# Mutating a nanobody against an anti-sigma factor antagonist

Target, the anti-sigma factor antagonist from Heliobacteriaceae: MGRVLELQTRELGSSKVVDIKGEIDGVGLDRFKAGLAEAGDAEGQSVILNFTDVMFISSSGLGALVAFYKQLRAQNRKLIVYGLRDVIRQVFEIVRLNKVMILVDTEEEALKLLEAEE

Starting nanobody, numbered sequentially along the chain: DVQLQESGGGSVQAGGSLTLSCTASGLIFDNTVMGWYRQAPGKERELIATILSSGFANYKDSVQGRFIITRDNTGDNTKSTVTLQMNRLKPEDTAVYYCNTLDLRRLKRTWGQGTRVTVSS

The two are predicted to dock like this:
């Protein structure tokens, strides 16, 4: 029953990391959006989303993620997602988010990409 | 169980337009991606477009810019209607078009019966 969505934001280099745990579903959607908005408020910082402990994402959750990506892109900020579980990765591929977003396996890879771009 | 009703197929001359409609019921719509596939004579079924409950859509390259998928999310959790507006149709768009739903928790698909589109030169 541990399906309460938890989000925590931390600093990593010049970027923010959002650690996400649980299910991004209708119940968790407002909390998910609030966590993204908090990370998005930091002017100029790119954002890394840790999906390692994300067990499910709904259609509206995917939509919120796309909206956040577009917001950051309009500000010349990067969004990197790491740690997708196989089931979640399959969903991203089916809806072609793997062609929109930067997906990597680990936090170290995400940081290296951002440092190389700067 | 998910139930799909498709409509809107028919015959049209090249350059013309058609609108396909698909109504889905019996599912939790926020857990569902909807889309359209097509199967031309002698070819395998191919994905044309997907749409999230948010309205975010993705298209196969060959229809990008000509086809528009939309989804009606106005408050009724018992039905969801997806529309495929097909513009500047070409003879190679001739196919049977299938509505599809994907349940995101089970990764299980449900298919419509198909509606035929014929585009003549």
């Amino acid at each position: 029953m541990g399906r309460v969505l938890e989000l925590q934001t931390r600093e990593l280099g010049s970027s923010k990391v959002v650690d996400i745990k649980g299910e991004i579903d209708g119940v968790g959607l407002d909390r998910f959006k609030a966590g993204l908005a908090e990370a998005g408020d930091a002017e100029g910082q790119s954002v890394i989303l840790n999906f390692t402990d994300v067990m499910f994402i709904s259609s509206s959750g995917l939509g919120a993620l796309v909206a956040f990506y577009k917001q950051l892109r309009a500000q010349n900020r990067k969004l990197i997602v790491y740690g997708l579980r196989d089931v979640i990765r399959q969903v991203f591929e089916i809806v072609r988010l793997n062609k929109v977003m930067i997906l990597v396996d680990t936090e170290e890879e995400a940081l290296k990409l951002l440092e190389a771009e700067e | 169980d998910v139930q799909l009703q498709e409509s809107g197929g028919g015959s049209v001359q090249a350059g013309g337009s058609l609108t396909l409609s698909c109504t889905a019921s019996g599912l939790i719509f926020d857990n569902t991606v909807m889309g359209w596939y097509r199967q031309a004579p002698g070819k395998e079924r191919e994905l044309i477009a997907t749409i999230l409950s948010s309205g975010f859509a993705n298209y196969k390259d060959s229809v990008q810019g000509r086809f528009i998928i939309t989804r009606d999310n106005t408050g009724d959790n018992t039905k969801s209607t997806v529309t495929l507006q097909m513009n500047r149709l070409k003879p190679e768009d001739t196919a049977v078009y299938y509505c599809n739903t994907l349940d995101l928790r089970r990764l299980k698909r449900t298919w419509g019966q198909g509606t035929r589109v014929t585009v003549s030169s």

All structures and binding effects described here were predicted by computation, and none was measured.

1. The mutant Asn31→Gln/Tyr59→His/Leu107→Val ranked level with the starting design, which remained the baseline. Positions 31 in CDR1 and 59 in CDR2 only grazed the target, before and after. In CDR3, Val107 settled against target Val87, where leucine had brushed Val87, Gln90 and Val91. Binder Arg105 lost its salt bridge to target Asp25, so small gains and losses may have cancelled.

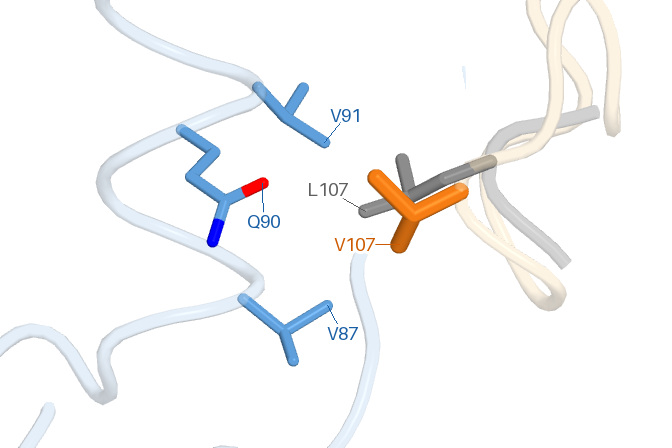
Leu107→Val beside target Val87, Gln90 and Val91, with the old side chain in gray, the new one in orange and target residues in blue. Only one of the repeated predictions is pictured each time, with dashes for its possible hydrogen bonds; some don't hold up in repeat predictions, and the text doesn't count them.

2. Val33→Phe/Leu52→Ser/Ser53→Asn ranked far lower and gave no reliable docked structure. In the baseline, Val33 of CDR1 and Leu52 of CDR2 both lay against target Val95, with Leu52 also reaching Leu62, while Ser53 hydrogen-bonded to target Ser59 and Ser60. Crowding one hydrophobic position, stripping the other and lengthening the serine could each have contributed.

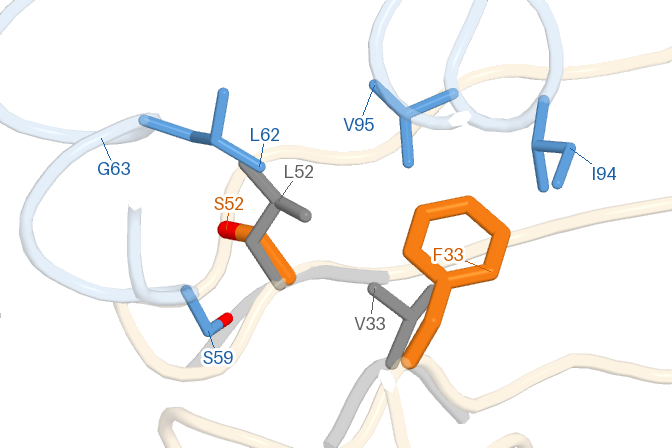
Leu52→Ser and Val33→Phe, overlaid on the baseline pose, with target Leu62, Ile94 and Val95.

3. Leu52→Ile/Leu107→Met was predicted to be beneficial and became the baseline. Ile52 kept leucine's contacts with target Leu62 and Val95. Met107 packed against target Val87 and Val91, which leucine had only skimmed. A longer, flexible side chain reaching this hydrophobic surface is a plausible source of the gain, although neither mutation was tested alone.

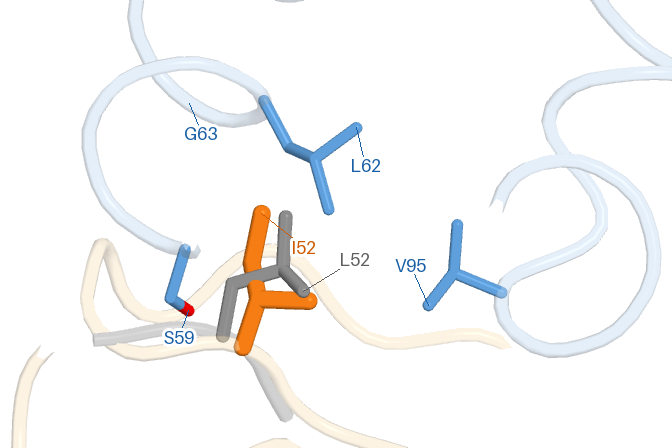
Leu52→Ile with target Ser59, Leu62, Gly63 and Val95.

4. With Asp30→Lys/Phe56→Tyr/Arg105→Phe, the design ranked much lower, and its placement on the target was uncertain. Asp30 of CDR1 had hydrogen-bonded to target Ser58 and Ser60, and the binder's Phe56, in CDR2, had rested on target Val66 and Leu97. Arg105 had formed salt bridges with target Glu23 and Asp25, which phenylalanine cannot do. Three separate parts of the interface were disturbed at once.

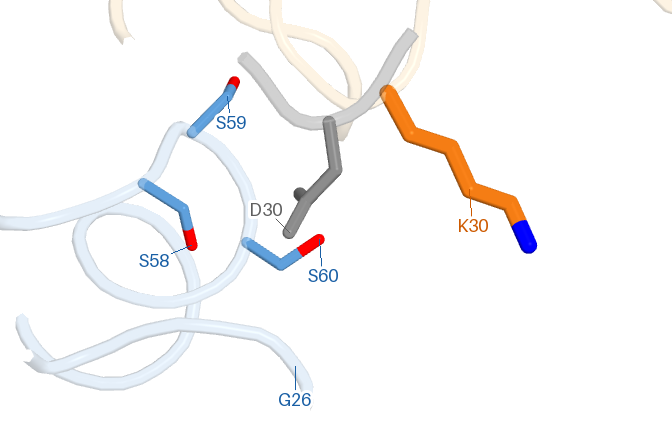
Asp30→Lys with target Gly26, Ser58, Ser59 and Ser60.

5. Asn31→Thr/Val33→Ser/Leu104→Ala was predicted to be strongly deleterious, and no dependable complex emerged. Asn31 had been marginal, but Val33 had covered target Val95, and Leu104 of CDR3 had nestled among target Phe56, Ser58, Ser59 and Val91. Shrinking both probably removed much of the buried nonpolar surface.

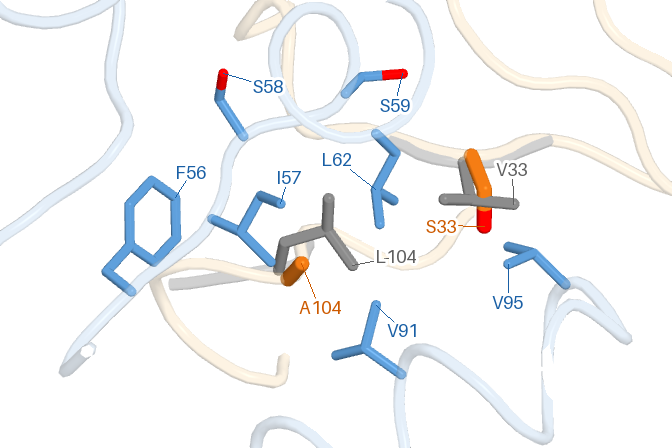
Leu104→Ala and Val33→Ser, overlaid on the baseline pose, with target Phe56, Val91, Val95 and nearby residues.

6. Thr32→Ala/Thr50→Ser/Arg105→Lys ranked far below the baseline. Ala32 in CDR1 gained a backbone hydrogen bond to target Ser59, and position 50 in CDR2 stayed at the fringe of target Ile94 and Val95. Lys105 kept target Glu23 and Phe56 but lost Asp25, perhaps because an amine spans neighboring carboxylates less well than a guanidinium group. Mutant 1 lost that same salt bridge without penalty, however, so the contacts do not explain so large a drop.

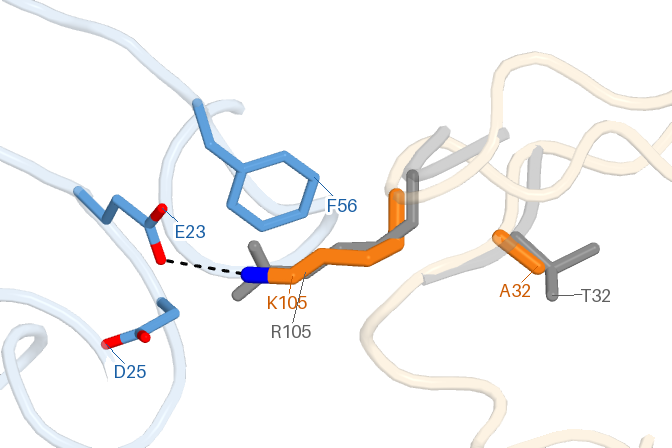
Arg105→Lys and Thr32→Ala, with target Glu23, Asp25 and Phe56.

7. The combination Thr50→Tyr/Ile52→Thr/Arg105→Leu ranked much lower and could not be docked with confidence. Tyrosine put a large ring where threonine had just reached target Ile94 and Val95. Thr52 offered less hydrophobic surface to target Leu62 and Val95, and Leu105 had no charge for target Glu23 and Asp25. Any of these could have been responsible.

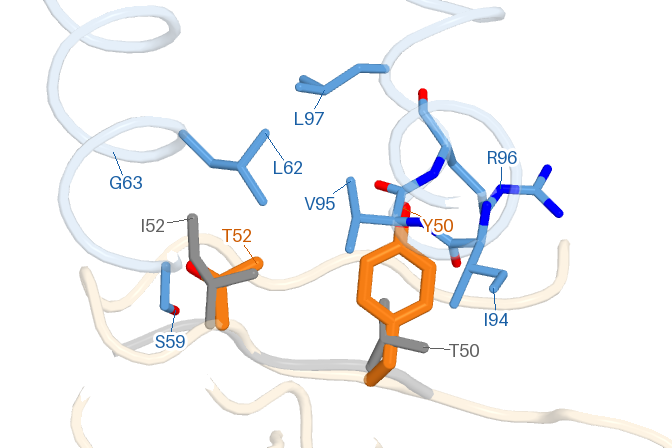
Ile52→Thr and Thr50→Tyr, overlaid on the baseline pose, with target Leu62, Ile94, Val95 and nearby residues.

8. Thr50→Ala/Ser53→Tyr/Tyr59→Arg was predicted to be deleterious. Tyr53 lay against target Ser59 and kept its backbone hydrogen bond there, but serine's other bonds to Ser59 and Ser60 were gone. Binder Asp30 also lost bonds to target Ser58 and Ser60, while Ala50 and Arg59 remained peripheral. New links from binder Thr32 to target Ser59 and from binder Asp61 to target Arg96 apparently did not compensate. The ring may have been too bulky for this close polar network.

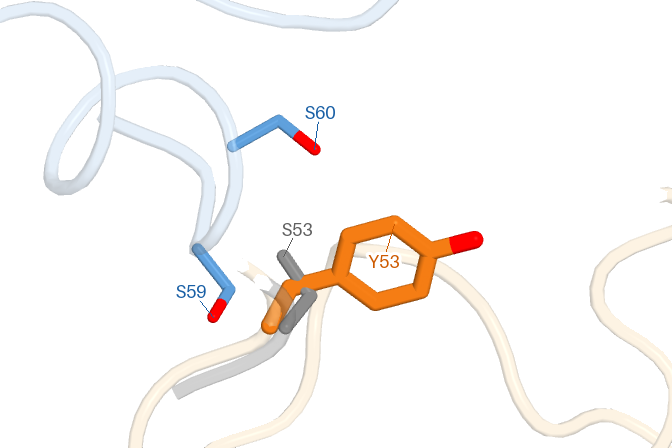
Ser53→Tyr with target Ser59 and Ser60.

9. Phe29→Val/Asp30→Ser/Asn58→Ser ranked higher and was carried forward. Val29 in CDR1 came lightly against target Ser59, where phenylalanine had made no steady contact. Ser30 gave up aspartate's side-chain bonds and paired backbone to backbone with target Ser59 and Ser60, while binder Thr32 gained a backbone bond to that Ser59. In CDR2, Ser58 preserved asparagine's contacts with the target's Val95 backbone and Arg96. Framework Asp61 gained a salt bridge to that arginine, though Met107 slipped off target Val87. Smaller residues may have let CDR1 seat better.

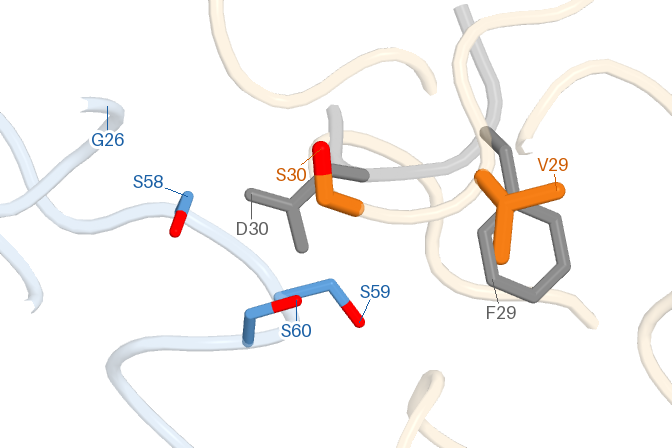
Asp30→Ser and Phe29→Val with target Gly26, Ser58, Ser59 and Ser60.

10. A large loss was predicted for Ser54→Arg/Phe56→Leu. In CDR2, Ser54 had grazed target Gly63, whereas arginine found no stable partner. Leu56 kept target Val66 but exchanged Leu97 for Gly63. Binder Ser30, Thr32 and Ser53 each lost a backbone bond to target Ser59 or Ser60, and a new one from Ser30 did not offset this. The pattern suggests a shift across both loops.

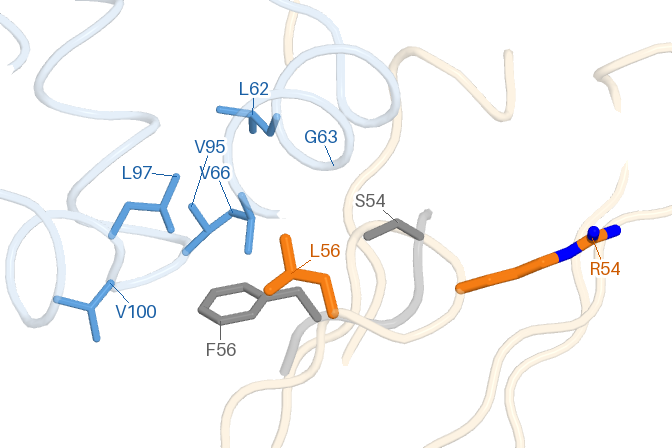
Phe56→Leu and Ser54→Arg with target Gly63, Val66, Leu97 and nearby residues.

11. Ser30→Pro/Ile52→Arg/Ser58→His ranked far lower, leaving no credible binding mode. Proline lacks an amide hydrogen and restricts the backbone, a likely problem where Ser30 had paired with the main chain of target Ser59 and Ser60. Arg52 brought a charge to the target's hydrophobic Leu62 and Val95, and His58 replaced a small residue bonded to the backbone of that valine.

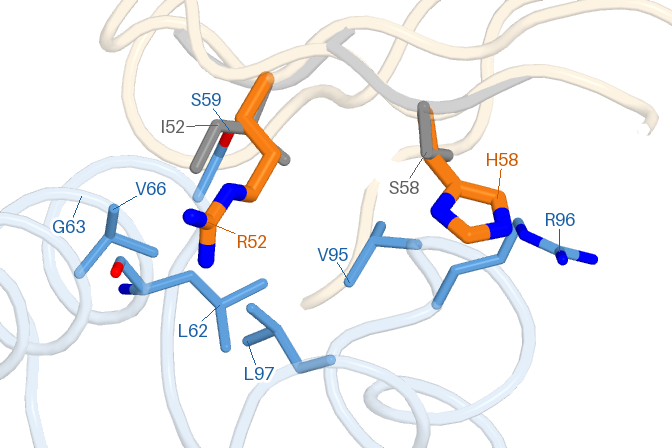
Ile52→Arg and Ser58→His, overlaid on the baseline pose, with target Leu62, Val95, Arg96 and nearby residues.

12. Ser54→Phe/Ser58→Met/Leu104→Trp was predicted to be strongly deleterious. Each larger residue found more to touch: Phe54 lay on target Ser59 and Ser60, Met58 on Val95 and Arg96, and Trp104 added target Leu62 and a hydrogen bond to the Ile57 backbone. But Met58 lost serine's bond to target Val95, and binder Ser30, Thr32 and Ser53 each lost a bond to target Ser59 or Ser60. The extra bulk seems to have come at the expense of the polar network.

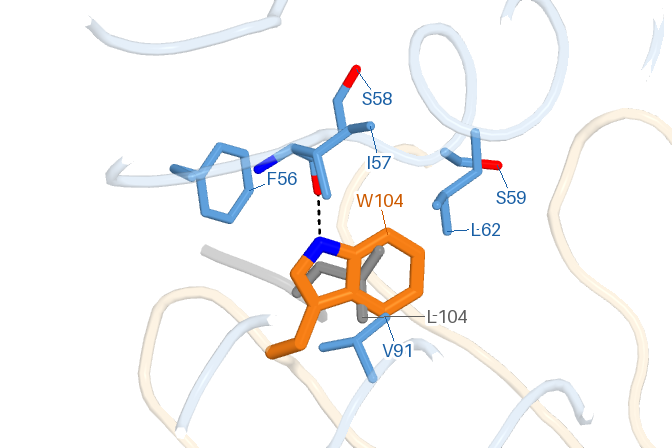
Leu104→Trp with target Phe56, Ile57, Ser58, Ser59, Leu62 and Val91.

13. Asn31→Asp/Val33→Ile/Ile52→Leu ranked above the baseline and replaced it. Asp31 remained peripheral, Ile33 stayed on target Val95, and the restored Leu52 still met target Leu62 and Val95. Binder Met107 regained target Val87, while binder Leu102 lost target Ile94. Isoleucine's extra carbon may have tightened the fit around Val95, but the contacts changed too little to establish the cause.

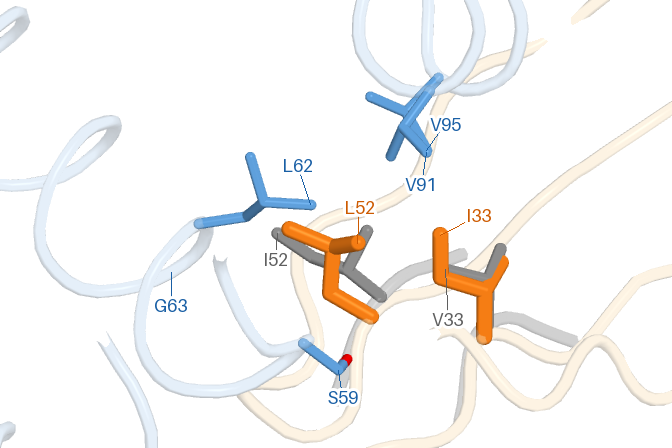
Ile52→Leu and Val33→Ile with target Leu62, Val91, Val95 and nearby residues.

14. Val29→Phe/Ser30→Glu ranked lower. Phe29 brushed target Ser59 as valine had, and Glu30 retained the backbone pairing with target Ser59 and Ser60, so the contacts offer no explanation. Together with mutant 9, the result suggests that this stretch of CDR1 prefers small residues, without showing which position matters more.

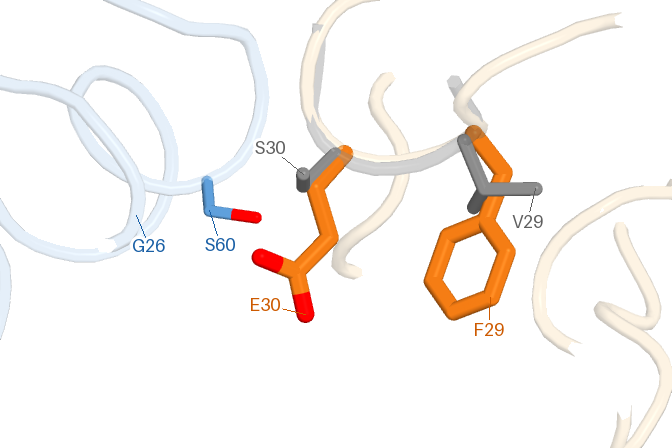
Ser30→Glu and Val29→Phe with target Gly26 and Ser60.

15. Phe56→Trp/Arg109→Leu was predicted to be neutral, and the baseline was kept. The binder's Trp56 held on to target Val66 and Leu97 and traded Lys70 for Val95 and Val100. Leu109 in CDR3 lost arginine's faint contact with target Ile94. This hydrophobic patch appeared able to accept a larger ring, with no net gain in this pairing.

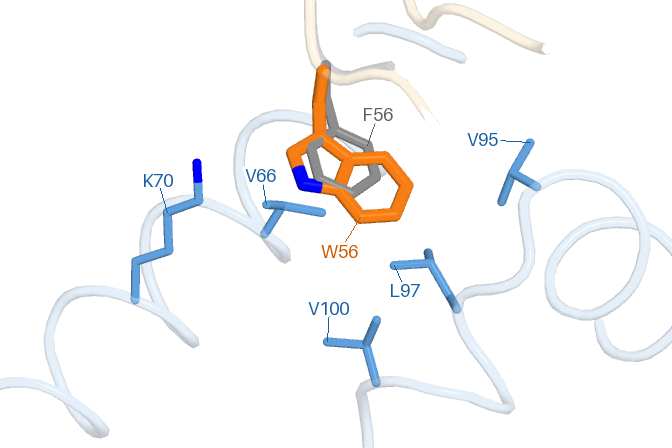
Phe56→Trp with target Val66, Lys70, Val95, Leu97 and Val100.

16. The pair Ser58→Asn/Arg105→Lys ranked below the baseline. Asn58 hydrogen-bonded to target Arg96 in place of the Val95 backbone. As in mutant 6, Lys105 kept target Glu23 and Phe56 but not Asp25. Both lysine mutants fared worse, consistent with a preference for arginine, though both carried other mutations.

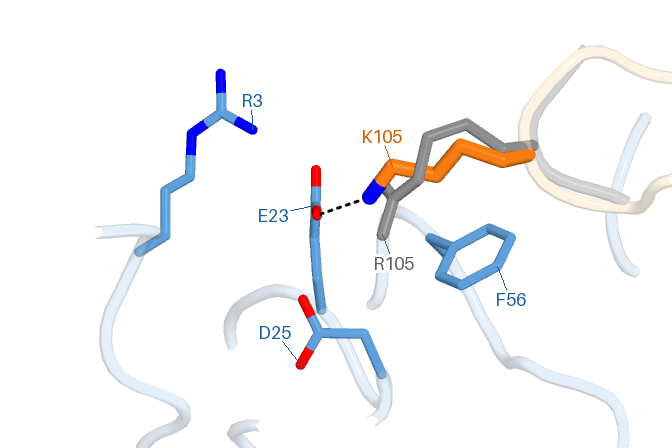
Arg105→Lys with target Arg3, Glu23, Asp25 and Phe56.

17. Thr50→Met/Leu52→Tyr/Arg109→Tyr was predicted to be highly deleterious. Met50 packed against target Val95, Tyr52 spread beyond leucine's contacts to target Gly63 and Val66, and Tyr109 stayed marginal. Although binder Leu102 recovered target Ile94, binder Phe56 lost target Leu97, and binder Ser58 let go of target Val95 and Arg96. The larger side chains may have wedged this end of CDR2 away.

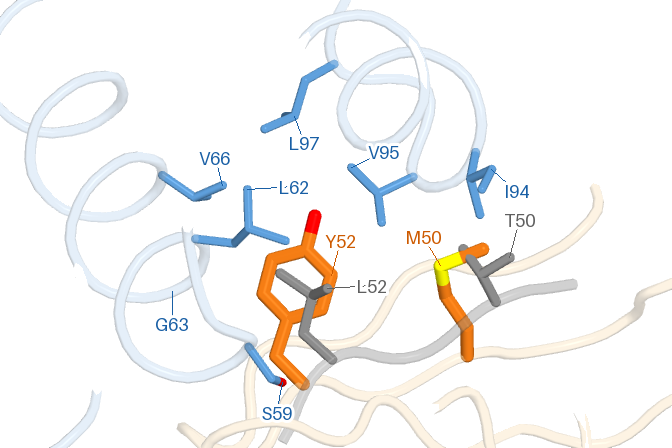
Leu52→Tyr and Thr50→Met with target Leu62, Gly63, Val66, Val95 and nearby residues.

18. Leu52→Phe/Phe56→Trp/Tyr59→Gln ranked far lower. Phe52 added target Gly63, but Trp56 retained only target Val66, and Gln59 lost the backbone hydrogen bond that tyrosine made to target Arg96 in the baseline. Binder Ser58 again detached, and added packing by binder Asp31 and Leu102 did not make up the difference. Since Trp56 was tolerated in mutant 15, the resemblance to mutant 17 points tentatively to the ring at position 52.

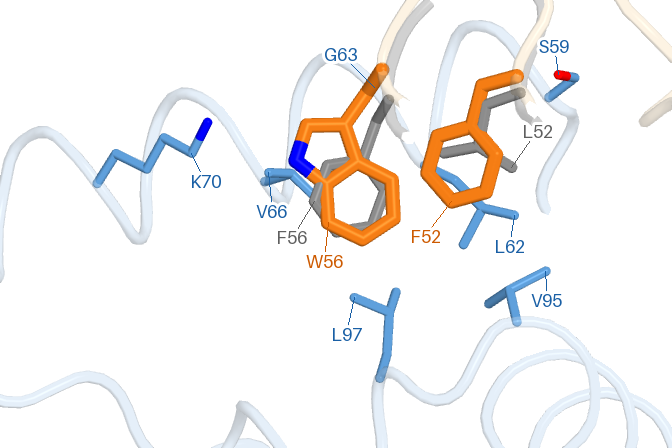
Leu52→Phe and Phe56→Trp with target Leu62, Gly63, Val66, Leu97 and nearby residues.

The best design was mutant 13, which ranked far higher than the start and had a confidently predicted interface. It carried Phe29→Val/Asp30→Ser/Asn31→Asp/Val33→Ile/Asn58→Ser/Leu107→Met, with position 52 back at leucine.

Final sequence: DVQLQESGGGSVQAGGSLTLSCTASGLIVSDTIMGWYRQAPGKERELIATILSSGFASYKDSVQGRFIITRDNTGDNTKSTVTLQMNRLKPEDTAVYYCNTLDLRRMKRTWGQGTRVTVSS

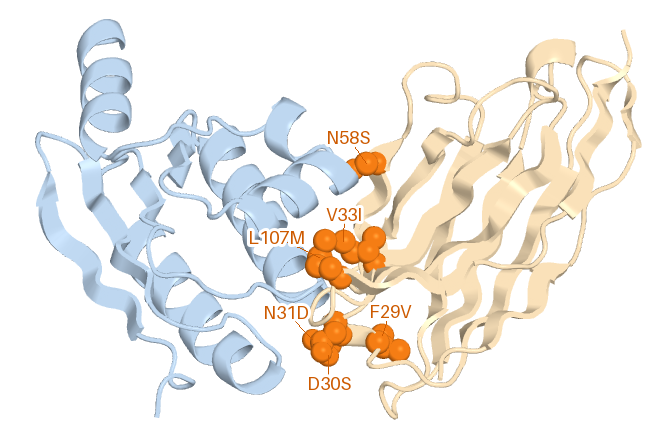
The whole final complex, with the target in pale blue, the binder in pale orange and side chains that differ from the start as orange spheres.

Because mutations were always combined, the preferences at single positions are inferences. Against target Ser59 and Ser60, the predictions favored a close hydrogen-bond network built from the backbones of binder Ser30 and Thr32 and from Ser53, with small residues at binder positions 29, 30, 53 and 54.

On the target's hydrophobic surface, they favored medium-sized nonpolar side chains: Ile33 on Val95, leucine or isoleucine at 52 on Leu62 and Val95, Leu104 between Phe56 and Val91, and Met107 on Val87 and Val91. An aromatic ring suited binder position 56, over target Val66 and Leu97. At the edges, they favored Arg105 facing target Glu23 and Asp25, and binder Ser58, Tyr59 and Asp61 gathered around target Arg96.

The predictions argued against aromatic or polar residues at binder position 52, shrinking or enlarging Leu104, replacing Arg105, and adding bulk near the target's serines. Extra packing was a poor trade when it cost the hydrogen bonds around target Ser59, Ser60 and Val95.